A helical phenylalanine, flanked by other hydrophobic side chains, marked the site on the DUF87 domain-containing protein of Phormidesmis priestleyi against which an antibody Fv was modelled. Every structure was predicted and every binding outcome inferred from those predictions; nothing was measured.

Target, possibly one domain of the protein: MQDLLSYPSVLIWGAPGAGKSTFAEWLMSERVKAGHKLEILDPHREFGQWDGLDTFGDGMNFNAIDDRLKAFADLVESRYLGRSKKADFNPRPLTVLAEEFTQWAKKCEHSASFFEMSVSDIRKINCHVVYGVEPRYV

Starting Fv: VH: EVQLQQSGPELVKPGASVKISCKASGYSSTFDIDHWVKQSHGKSLEWVGYTFPLLGSTGYNQKFKSKATLTLDNSSRTAYMELRSLTSEDSAVYYCVRGEFLVDGILVYYWGQGTTLTVSS VL: DIKMTQSPSSMYASLGERVTITCKASQGYLVIISWFQQKPGKSPKTLIYRTDKLHDGVPSRFSGSGSGQDYSLTISSLEYEDMGIYYCLQFLLLRGTFGAGTKLELK

Co-folded model of the target and the binder:
Amino acid sequence: MQDLLSYPSVLIWGAPGAGKSTFAEWLMSERVKAGHKLEILDPHREFGQWDGLDTFGDGMNFNAIDDRLKAFADLVESRYLGRSKKADFNPRPLTVLAEEFTQWAKKCEHSASFFEMSVSDIRKINCHVVYGVEPRYV
Amino acid sequence: EVQLQQSGPELVKPGASVKISCKASGYSSTFDIDHWVKQSHGKSLEWVGYTFPLLGSTGYNQKFKSKATLTLDNSSRTAYMELRSLTSEDSAVYYCVRGEFLVDGILVYYWGQGTTLTVSS
Amino acid sequence: DIKMTQSPSSMYASLGERVTITCKASQGYLVIISWFQQKPGKSPKTLIYRTDKLHDGVPSRFSGSGSGQDYSLTISSLEYEDMGIYYCLQFLLLRGTFGAGTKLELK
Repeated sequence: MQDLLSYPSVLIWGAPGAGKSTFAEWLMSERVKAGHKLEILDPHREFGQWDGLDTFGDGMNFNAIDDRLKAFADLVESRYLGRSKKADFNPRPLTVLAEEFTQWAKKCEHSASFFEMSVSDIRKINCHVVYGVEPRYV
Repeated sequence: EVQLQQSGPELVKPGASVKISCKASGYSSTFDIDHWVKQSHGKSLEWVGYTFPLLGSTGYNQKFKSKATLTLDNSSRTAYMELRSLTSEDSAVYYCVRGEFLVDGILVYYWGQGTTLTVSS
Repeated sequence: DIKMTQSPSSMYASLGERVTITCKASQGYLVIISWFQQKPGKSPKTLIYRTDKLHDGVPSRFSGSGSGQDYSLTISSLEYEDMGIYYCLQFLLLRGTFGAGTKLELK
């Protein structure tokens, strides 16, 4: 469990309860306790879920999600440039939760670049991504 | 464990085209990415490009952009690389490489057995 | 364009010896290194992924380390079966580049 907090990206898969994952909620709570800024991309957000957190995509608003995917890529680049300019570069850690990413990724223009960055070593710039996915059939 | 089976060796004349296949067996994730890699005799490995089934997207090394076309057929779980306008410089072993997306959010790579292409007049 | 400088290009080592092979990336932006072993006539086999993680089935005598531009593969105690060519691979935004390889031969 503690190793999950240090990973640059985490994949949560399995059957989430009622379209939301209790494990994802626990992990976000632990990230808040660790001082992370959170952004939640959840087009199927239910009332009261993620309360008090920055959430995007309510009511299947994929354009709002896509804007955040682009903003994430811009932030990664900006932090990388900032890292080269300061010896003690240490911005506030950011975690982005992409809830049910596999169900909406094709609806967003910037999903490919977001995924590519999420599998890079973004931990060095205090960026983290968590994917919540439903089971897939083989 | 993912197993990758590539099509057999090819002996072709300059100017022709060839299509190499790579079929995956075993468990597969929707996040998996198929790569293609060229290894010329006695030389290092070169990355050709990828296909990403989840998004239906492809990416190419600029060196190969005019030479190779990468496609996939999800129903047969088969990736394809077509090489066109063949010259002797295209003679090499070509590998498909499957990146498996793991729970810790990174890719681990599995290699096909390779397909030997010989371009000879 | 990203370049991987791998050294040495070849080396001889004795059984039981500690062996270290290095790769230097031309830039350190979001670098993740994988290490592969290739035996003659065979396809490459993954040893290390994400810089320092041991692939399933790889003996524990292999380890990877590094950060920024400088990365290494270490074999803690060389065995006969470790002979072959070792490559590093850098991924940046799913684009890959390979080191030129290190041929490891037993004395």

Binder residues are marked HC (heavy chain) or LC (light chain), and unmarked residues belong to the target. Numbering is sequential along each chain. Each mutant was compared with the template, the best design so far, beginning with the starting Fv.

The first mutant, HC Thr30 to Ile, HC Phe31 to Ile and HC Leu54 to Val, scored about level with the template. HC Ile31 kept Thr102 and Phe115 but lost target Phe101, Tyr131 and Val133. HC Ile30 perhaps compensated by packing against Trp13 and Val133 through Pro135, while HC Val54 preserved the leucine's contacts.

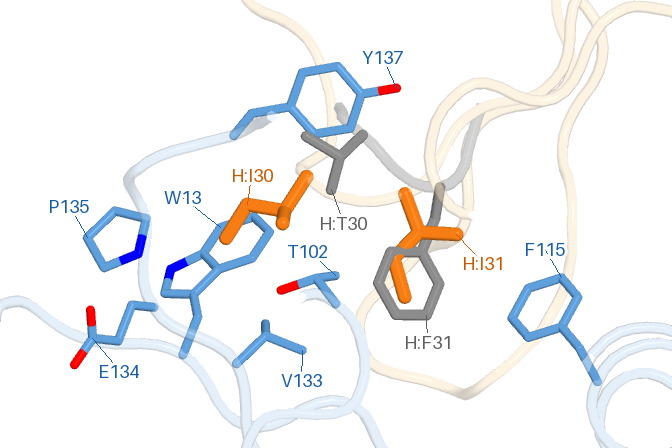
HC Phe31 to Ile and HC Thr30 to Ile near Trp13 and Phe115, with old side chains gray, new ones orange and target residues blue. In every panel, a dashed line is a polar contact in that particular model; some don't hold up in repeat predictions, and the text doesn't count them.

With HC Tyr50 to His, HC Leu54 to Phe, HC Leu55 to Val and LC Leu93 to Ile, predicted affinity was lower. The hydrogen bond from HC Tyr50 to Glu116 disappeared. The bulkier HC Phe54 reached Phe115 and Val133, possibly crowding HC Phe31, which lost target Phe101 and Tyr131 as the binder moved.

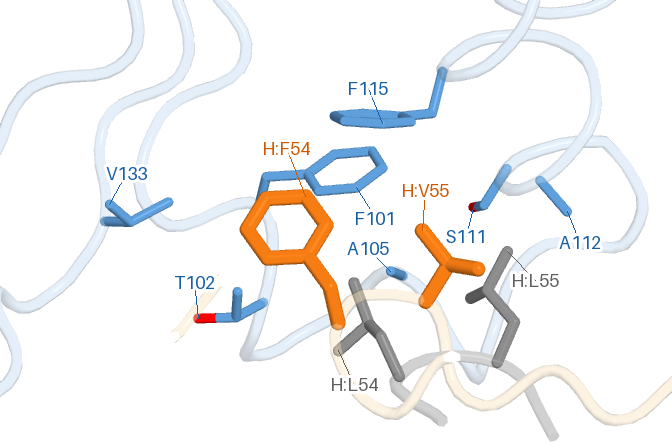
HC Leu54 to Phe and HC Leu55 to Val near Ala112, Phe115 and Val133.

HC Ile33 to Phe, HC Leu55 to Phe, LC Tyr29 to Leu and LC Arg50 to Trp together scored below the template. In an altered pose, HC Phe55 reached Phe115, but HC Phe33 lost it and LC Leu29 lost Tyr80. LC Trp50 removed a like-charge pairing with Arg123 without making a lasting contact.

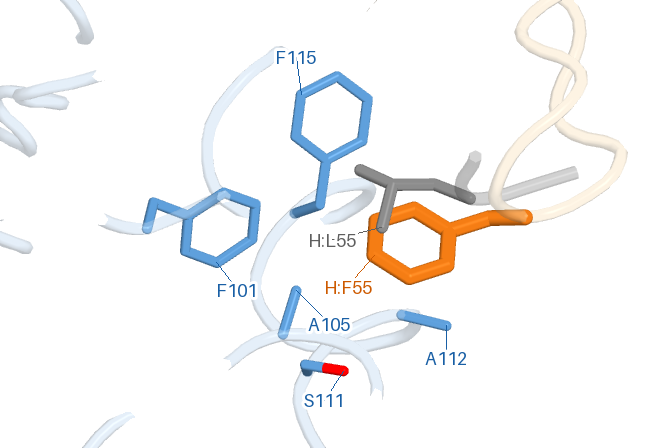
HC Leu55 to Phe near Ala112 and Phe115, with the old binder superposed on the new pose.

Combining HC Tyr27 to Asp, HC Leu102 to Asp and LC Ile32 to Arg gave far lower predicted affinity. No reliable complex emerged. Charges replaced side chains lying against Val138, near Leu11 and against Ser120, respectively, where shedding water may have been costly.

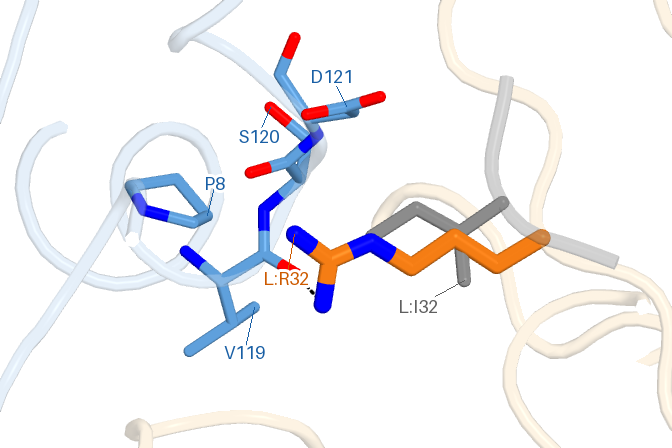
LC Ile32 to Arg near Val119, Ser120 and Asp121.

The mutant carrying HC Tyr50 to Thr, HC Leu55 to Asn and LC Val31 to Leu scored below the template. HC Asn55 hydrogen-bonded to Ser111 but gave up nonpolar packing against Ala105 and Ala112, and HC Thr50 lost the bond to Glu116. Either loss could have mattered; LC Leu31 remained peripheral.

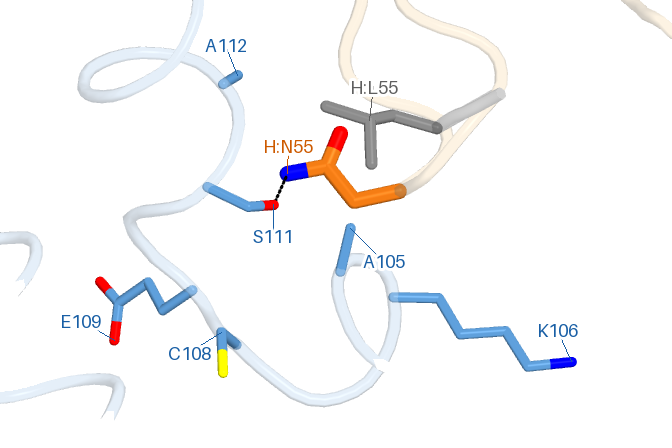
HC Leu55 to Asn near Lys106, Ser111 and Ala112.

HC Ser29 to Thr, HC Phe101 to Val, LC Arg50 to Lys and LC Leu94 to Phe left predicted affinity about unchanged. HC Val101 retained Phe115 while losing Leu11, Val119 and Tyr131, suggesting that a smaller hydrophobic residue could suffice. LC Phe94 exchanged Phe115 for Ala112, and LC Leu93 picked up Val119.

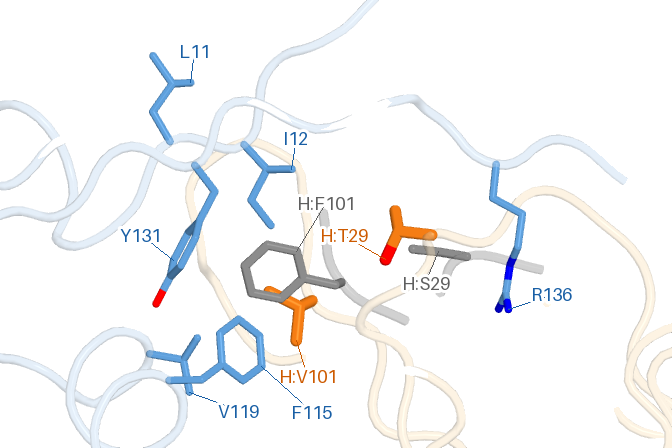
HC Phe101 to Val and HC Ser29 to Thr with Phe115, Val119 and Arg136.

Following HC Tyr27 to Asn, HC Ser29 to Thr, HC Ile33 to Val and LC Leu94 to Ile, predicted affinity was lower. HC Asn27 lost Val138, and neither HC Val33 nor LC Ile94 maintained contact with Phe115. Even conservative mutations apparently loosened the packing around that ring.

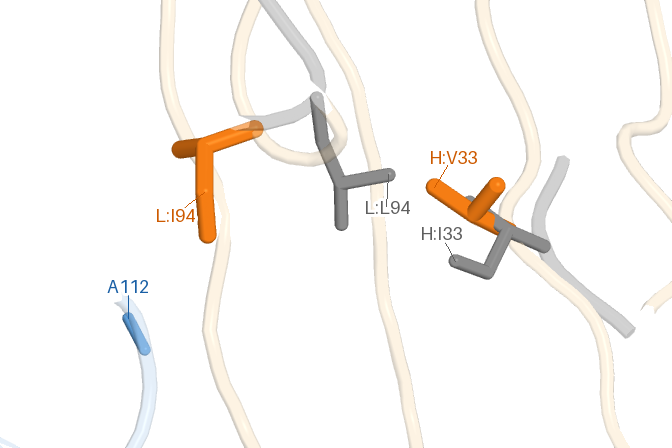
LC Leu94 to Ile and HC Ile33 to Val with Ala112, the old binder superposed on the new pose.

HC Tyr27 to Phe, HC Leu55 to Met and LC Leu30 to Thr scored far below the template. The binder could not be placed with confidence. The original residues had contacted Val138, the Ala105 to Ala112 region, and Ser120 and Ile122, respectively, but these contacts did not explain so large a fall.

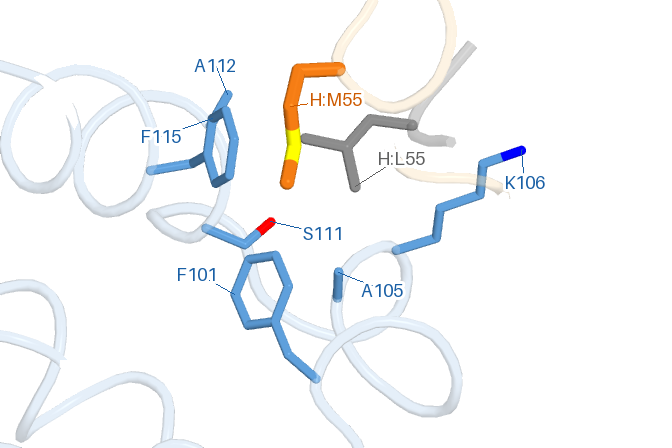
HC Leu55 to Met near Ala105, Lys106 and Ala112.

HC Pro53 to Glu, HC Leu54 to Val and HC Val103 to Pro scored above the template and were carried forward. HC Glu53 formed a salt bridge and a backbone hydrogen bond with Lys106, which the proline had only grazed. The binder repositioned, the backbone bond at HC position 103 moved from Leu11 to Ile12, and HC Thr30 bonded to the Glu134 backbone. Charge pairing plausibly helped, although no mutant isolated it.

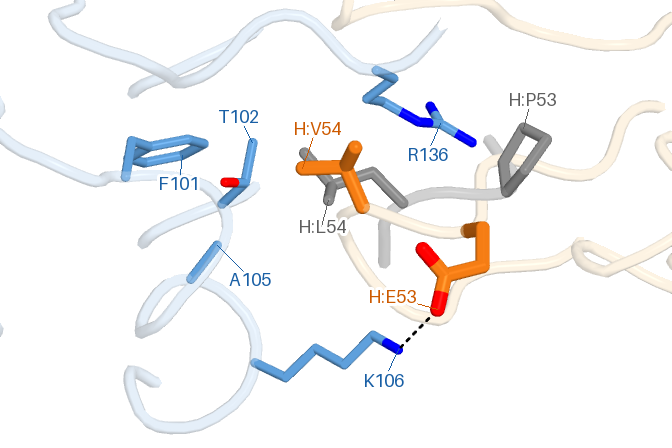
HC Leu54 to Val and HC Pro53 to Glu near Thr102 and Lys106.

On this template, HC Phe31 to Arg, HC Phe52 to Tyr, HC Leu55 to Arg and LC Arg50 to Met gave much lower predicted affinity. No dependable pose was found. HC Phe31 and HC Leu55 had both rested against target Phe101, on a nonpolar surface probably ill suited to arginine.

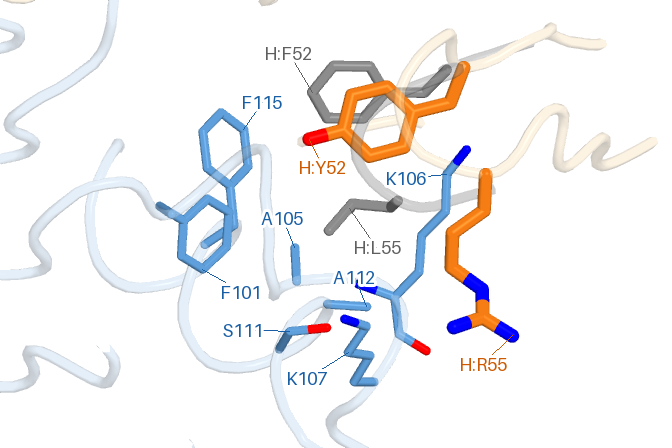
HC Leu55 to Arg and HC Phe52 to Tyr near Lys106 and Phe115, overlaid on the template's pose.

A mutant with HC Gly26 to Tyr, HC Leu55 to Glu, HC Gly56 to Ile and HC Phe101 to Asn scored far below the template. Its placement was uncertain. Polar groups replaced side chains that had covered Ala112, Phe115 and Val119, presumably sacrificing hydrophobic burial.

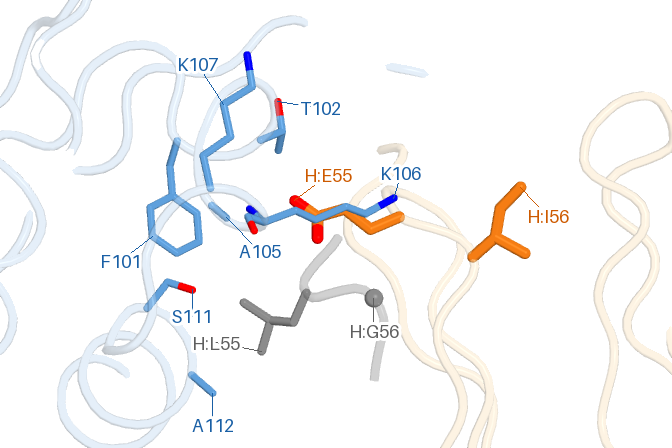
HC Leu55 to Glu and HC Gly56 to Ile near Lys106 and Ala112, overlaid on the template's pose.

For HC Asp32 to Trp, HC Phe101 to Ser and LC Leu93 to Val, predicted affinity was far lower. The complex was not reliably modelled. The mutations removed the acid paired with Arg136, put a small polar residue where a ring had met Phe115, and shortened a side chain lying against Glu116.

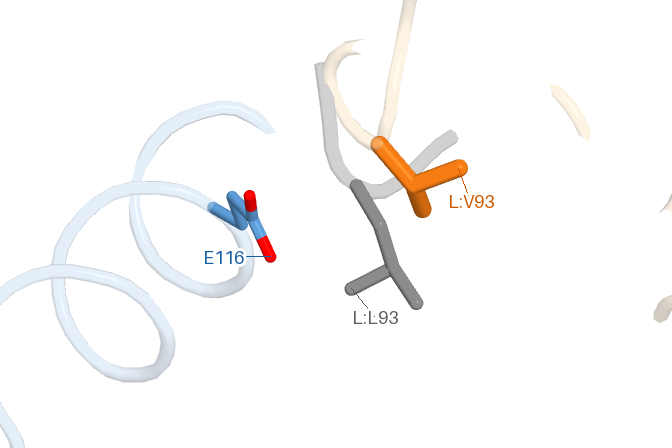
LC Leu93 to Val beside Glu116, overlaid on the template's pose.

HC Leu55 to Gly, HC Gly105 to Ser and LC Leu93 to Ile scored far below the template. No convincing pose remained. Glycine had no side chain to replace the packing of HC Leu55 against target Phe101, Ser111 and Ala112, though the other mutations may have contributed.

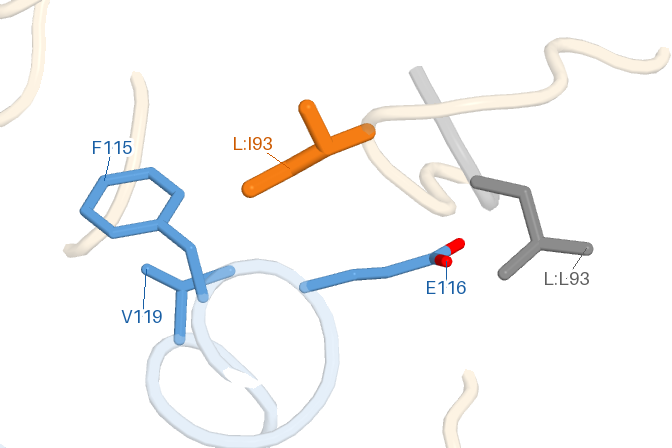
LC Leu93 to Ile near Phe115, Glu116 and Val119.

With HC Asp32 to Gln, HC Phe101 to Ile and HC Asp104 to Glu, predicted affinity held roughly steady. HC Ile101 kept Phe115 and Val119, and the longer HC Glu104 reached Tyr7. The salt bridge to Arg136 was lost, so it appeared dispensable in this combination.

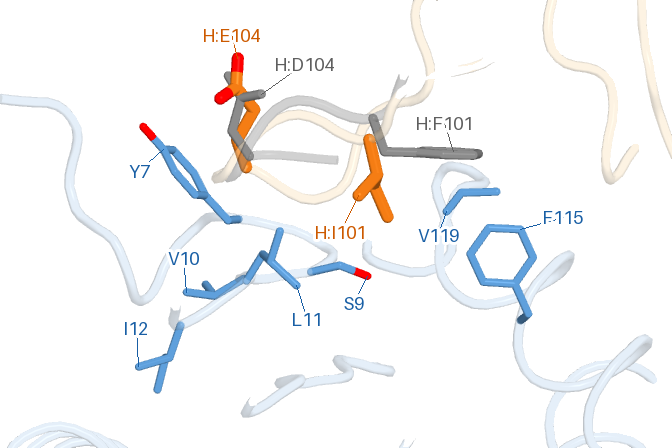
HC Phe101 to Ile and HC Asp104 to Glu with Tyr7, Phe115 and Val119.

Introducing HC Ser29 to Arg, HC Phe31 to Thr, HC Asp32 to Arg and HC Leu102 to Phe made predicted affinity much lower. The pose was unresolved. Threonine probably filled the hydrophobic patch poorly, and the arginines may have repelled Arg136.

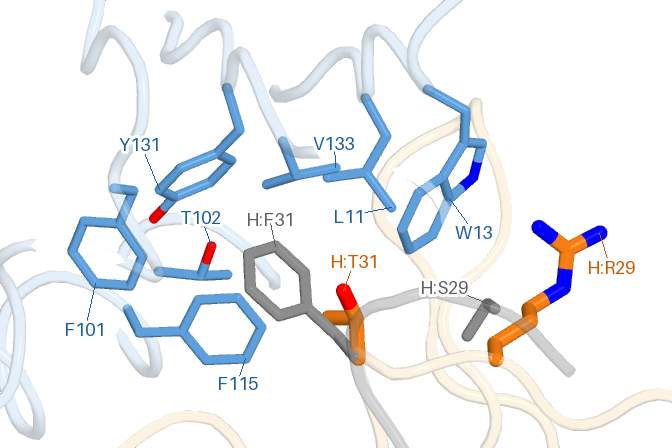
HC Phe31 to Thr and HC Ser29 to Arg with Trp13, Phe115 and Tyr131.

HC Ser28 to Asn, HC Phe31 to Leu, HC Phe101 to Ile and LC Ile32 to Ser scored roughly on a par with the template, which was retained. Despite a changed pose, HC Leu31 still met target Phe101, Thr102, Phe115 and Tyr131, and HC Ile101 held Phe115 and Val119. Aliphatic side chains thus seemed able to stand in for both rings.

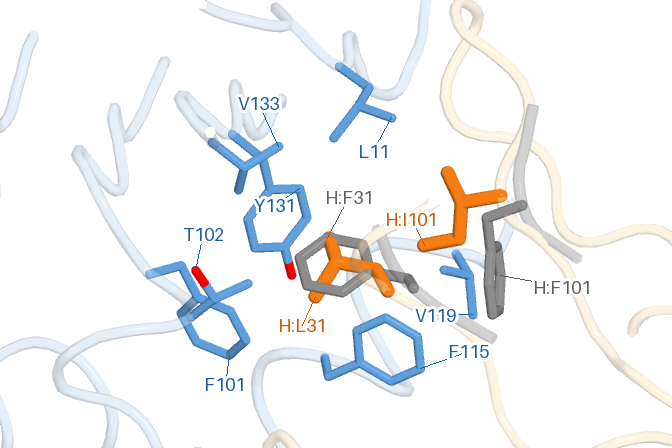
HC Phe31 to Leu and HC Phe101 to Ile near Phe115, Val119 and Tyr131.

The mutant with HC Leu55 to Val, HC Gly99 to Gln, HC Asp104 to Phe and LC Leu92 to Tyr scored far above the template and replaced it. Where the aspartate had only brushed Pro8 and Val10, HC Phe104 packed against Leu4 and Tyr7 and made a backbone hydrogen bond to Tyr7. HC Val55 kept the leucine's partners, while HC Gln99 and LC Tyr92 made no persistent contact. Elsewhere, LC Leu30 gained Val76 and Tyr80, and contacts with Ile12 were lost. The added aromatic packing was the likeliest contributor, but was not tested alone.

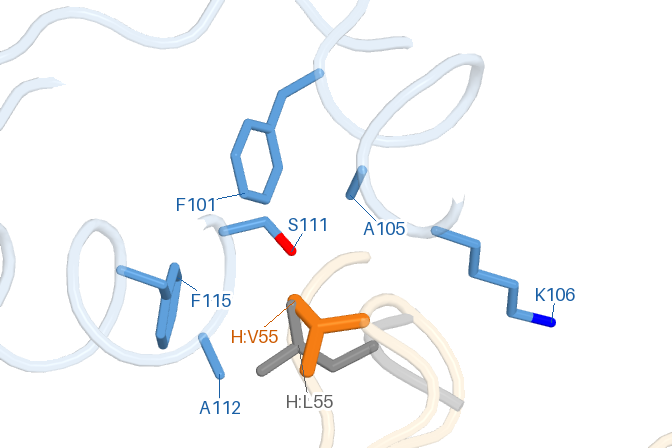
HC Leu55 to Val near target Phe101, Ser111 and Ala112.

This mutant was the best overall, with a confidently modelled interface and far higher predicted affinity than the starting Fv. It carried HC Glu53, HC Val54, HC Val55, HC Gln99, HC Pro103, HC Phe104 and LC Tyr92.

Final Fv: VH: EVQLQQSGPELVKPGASVKISCKASGYSSTFDIDHWVKQSHGKSLEWVGYTFEVVGSTGYNQKFKSKATLTLDNSSRTAYMELRSLTSEDSAVYYCVRQEFLPFGILVYYWGQGTTLTVSS VL: DIKMTQSPSSMYASLGERVTITCKASQGYLVIISWFQQKPGKSPKTLIYRTDKLHDGVPSRFSGSGSGQDYSLTISSLEYEDMGIYYCLQFYLLRGTFGAGTKLELK

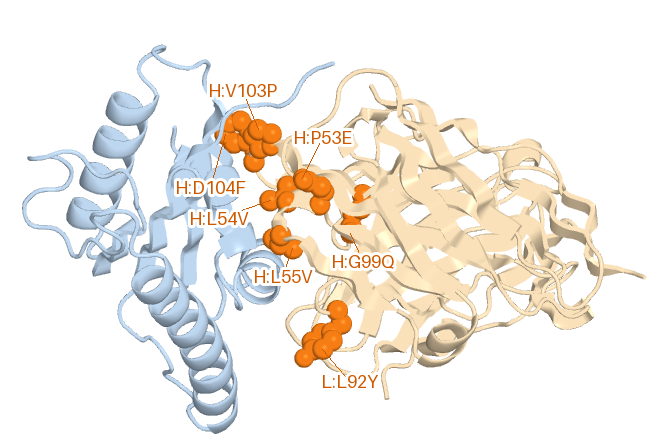
The final complex, with the target pale blue, the binder pale orange and side chains differing from the start as orange spheres.

Overall, the predictions favored hydrophobic cover over target Phe101, Phe115 and Val119: Phe, Leu or Ile at HC position 31, Phe, Ile or Val at HC position 101, and Leu or Val at HC positions 54 and 55. Around this core, the best design paired HC Glu53 with Lys106 and HC Asp32 with Arg136, and laid the aromatic HC Phe104 against Leu4 and Tyr7. LC Tyr29 and LC Leu30 covered Tyr80, while LC Leu93 and LC Leu94 lay against Glu116. Because mutations always came in groups, preferences at single positions remained inferences. The predictions disfavored mutants with polar or charged residues at HC positions 31, 55 or 101, with Gly, Met or Phe at HC position 55, with positive charge near Arg136, or with replacements of HC Tyr27, HC Ile33 or HC Tyr50.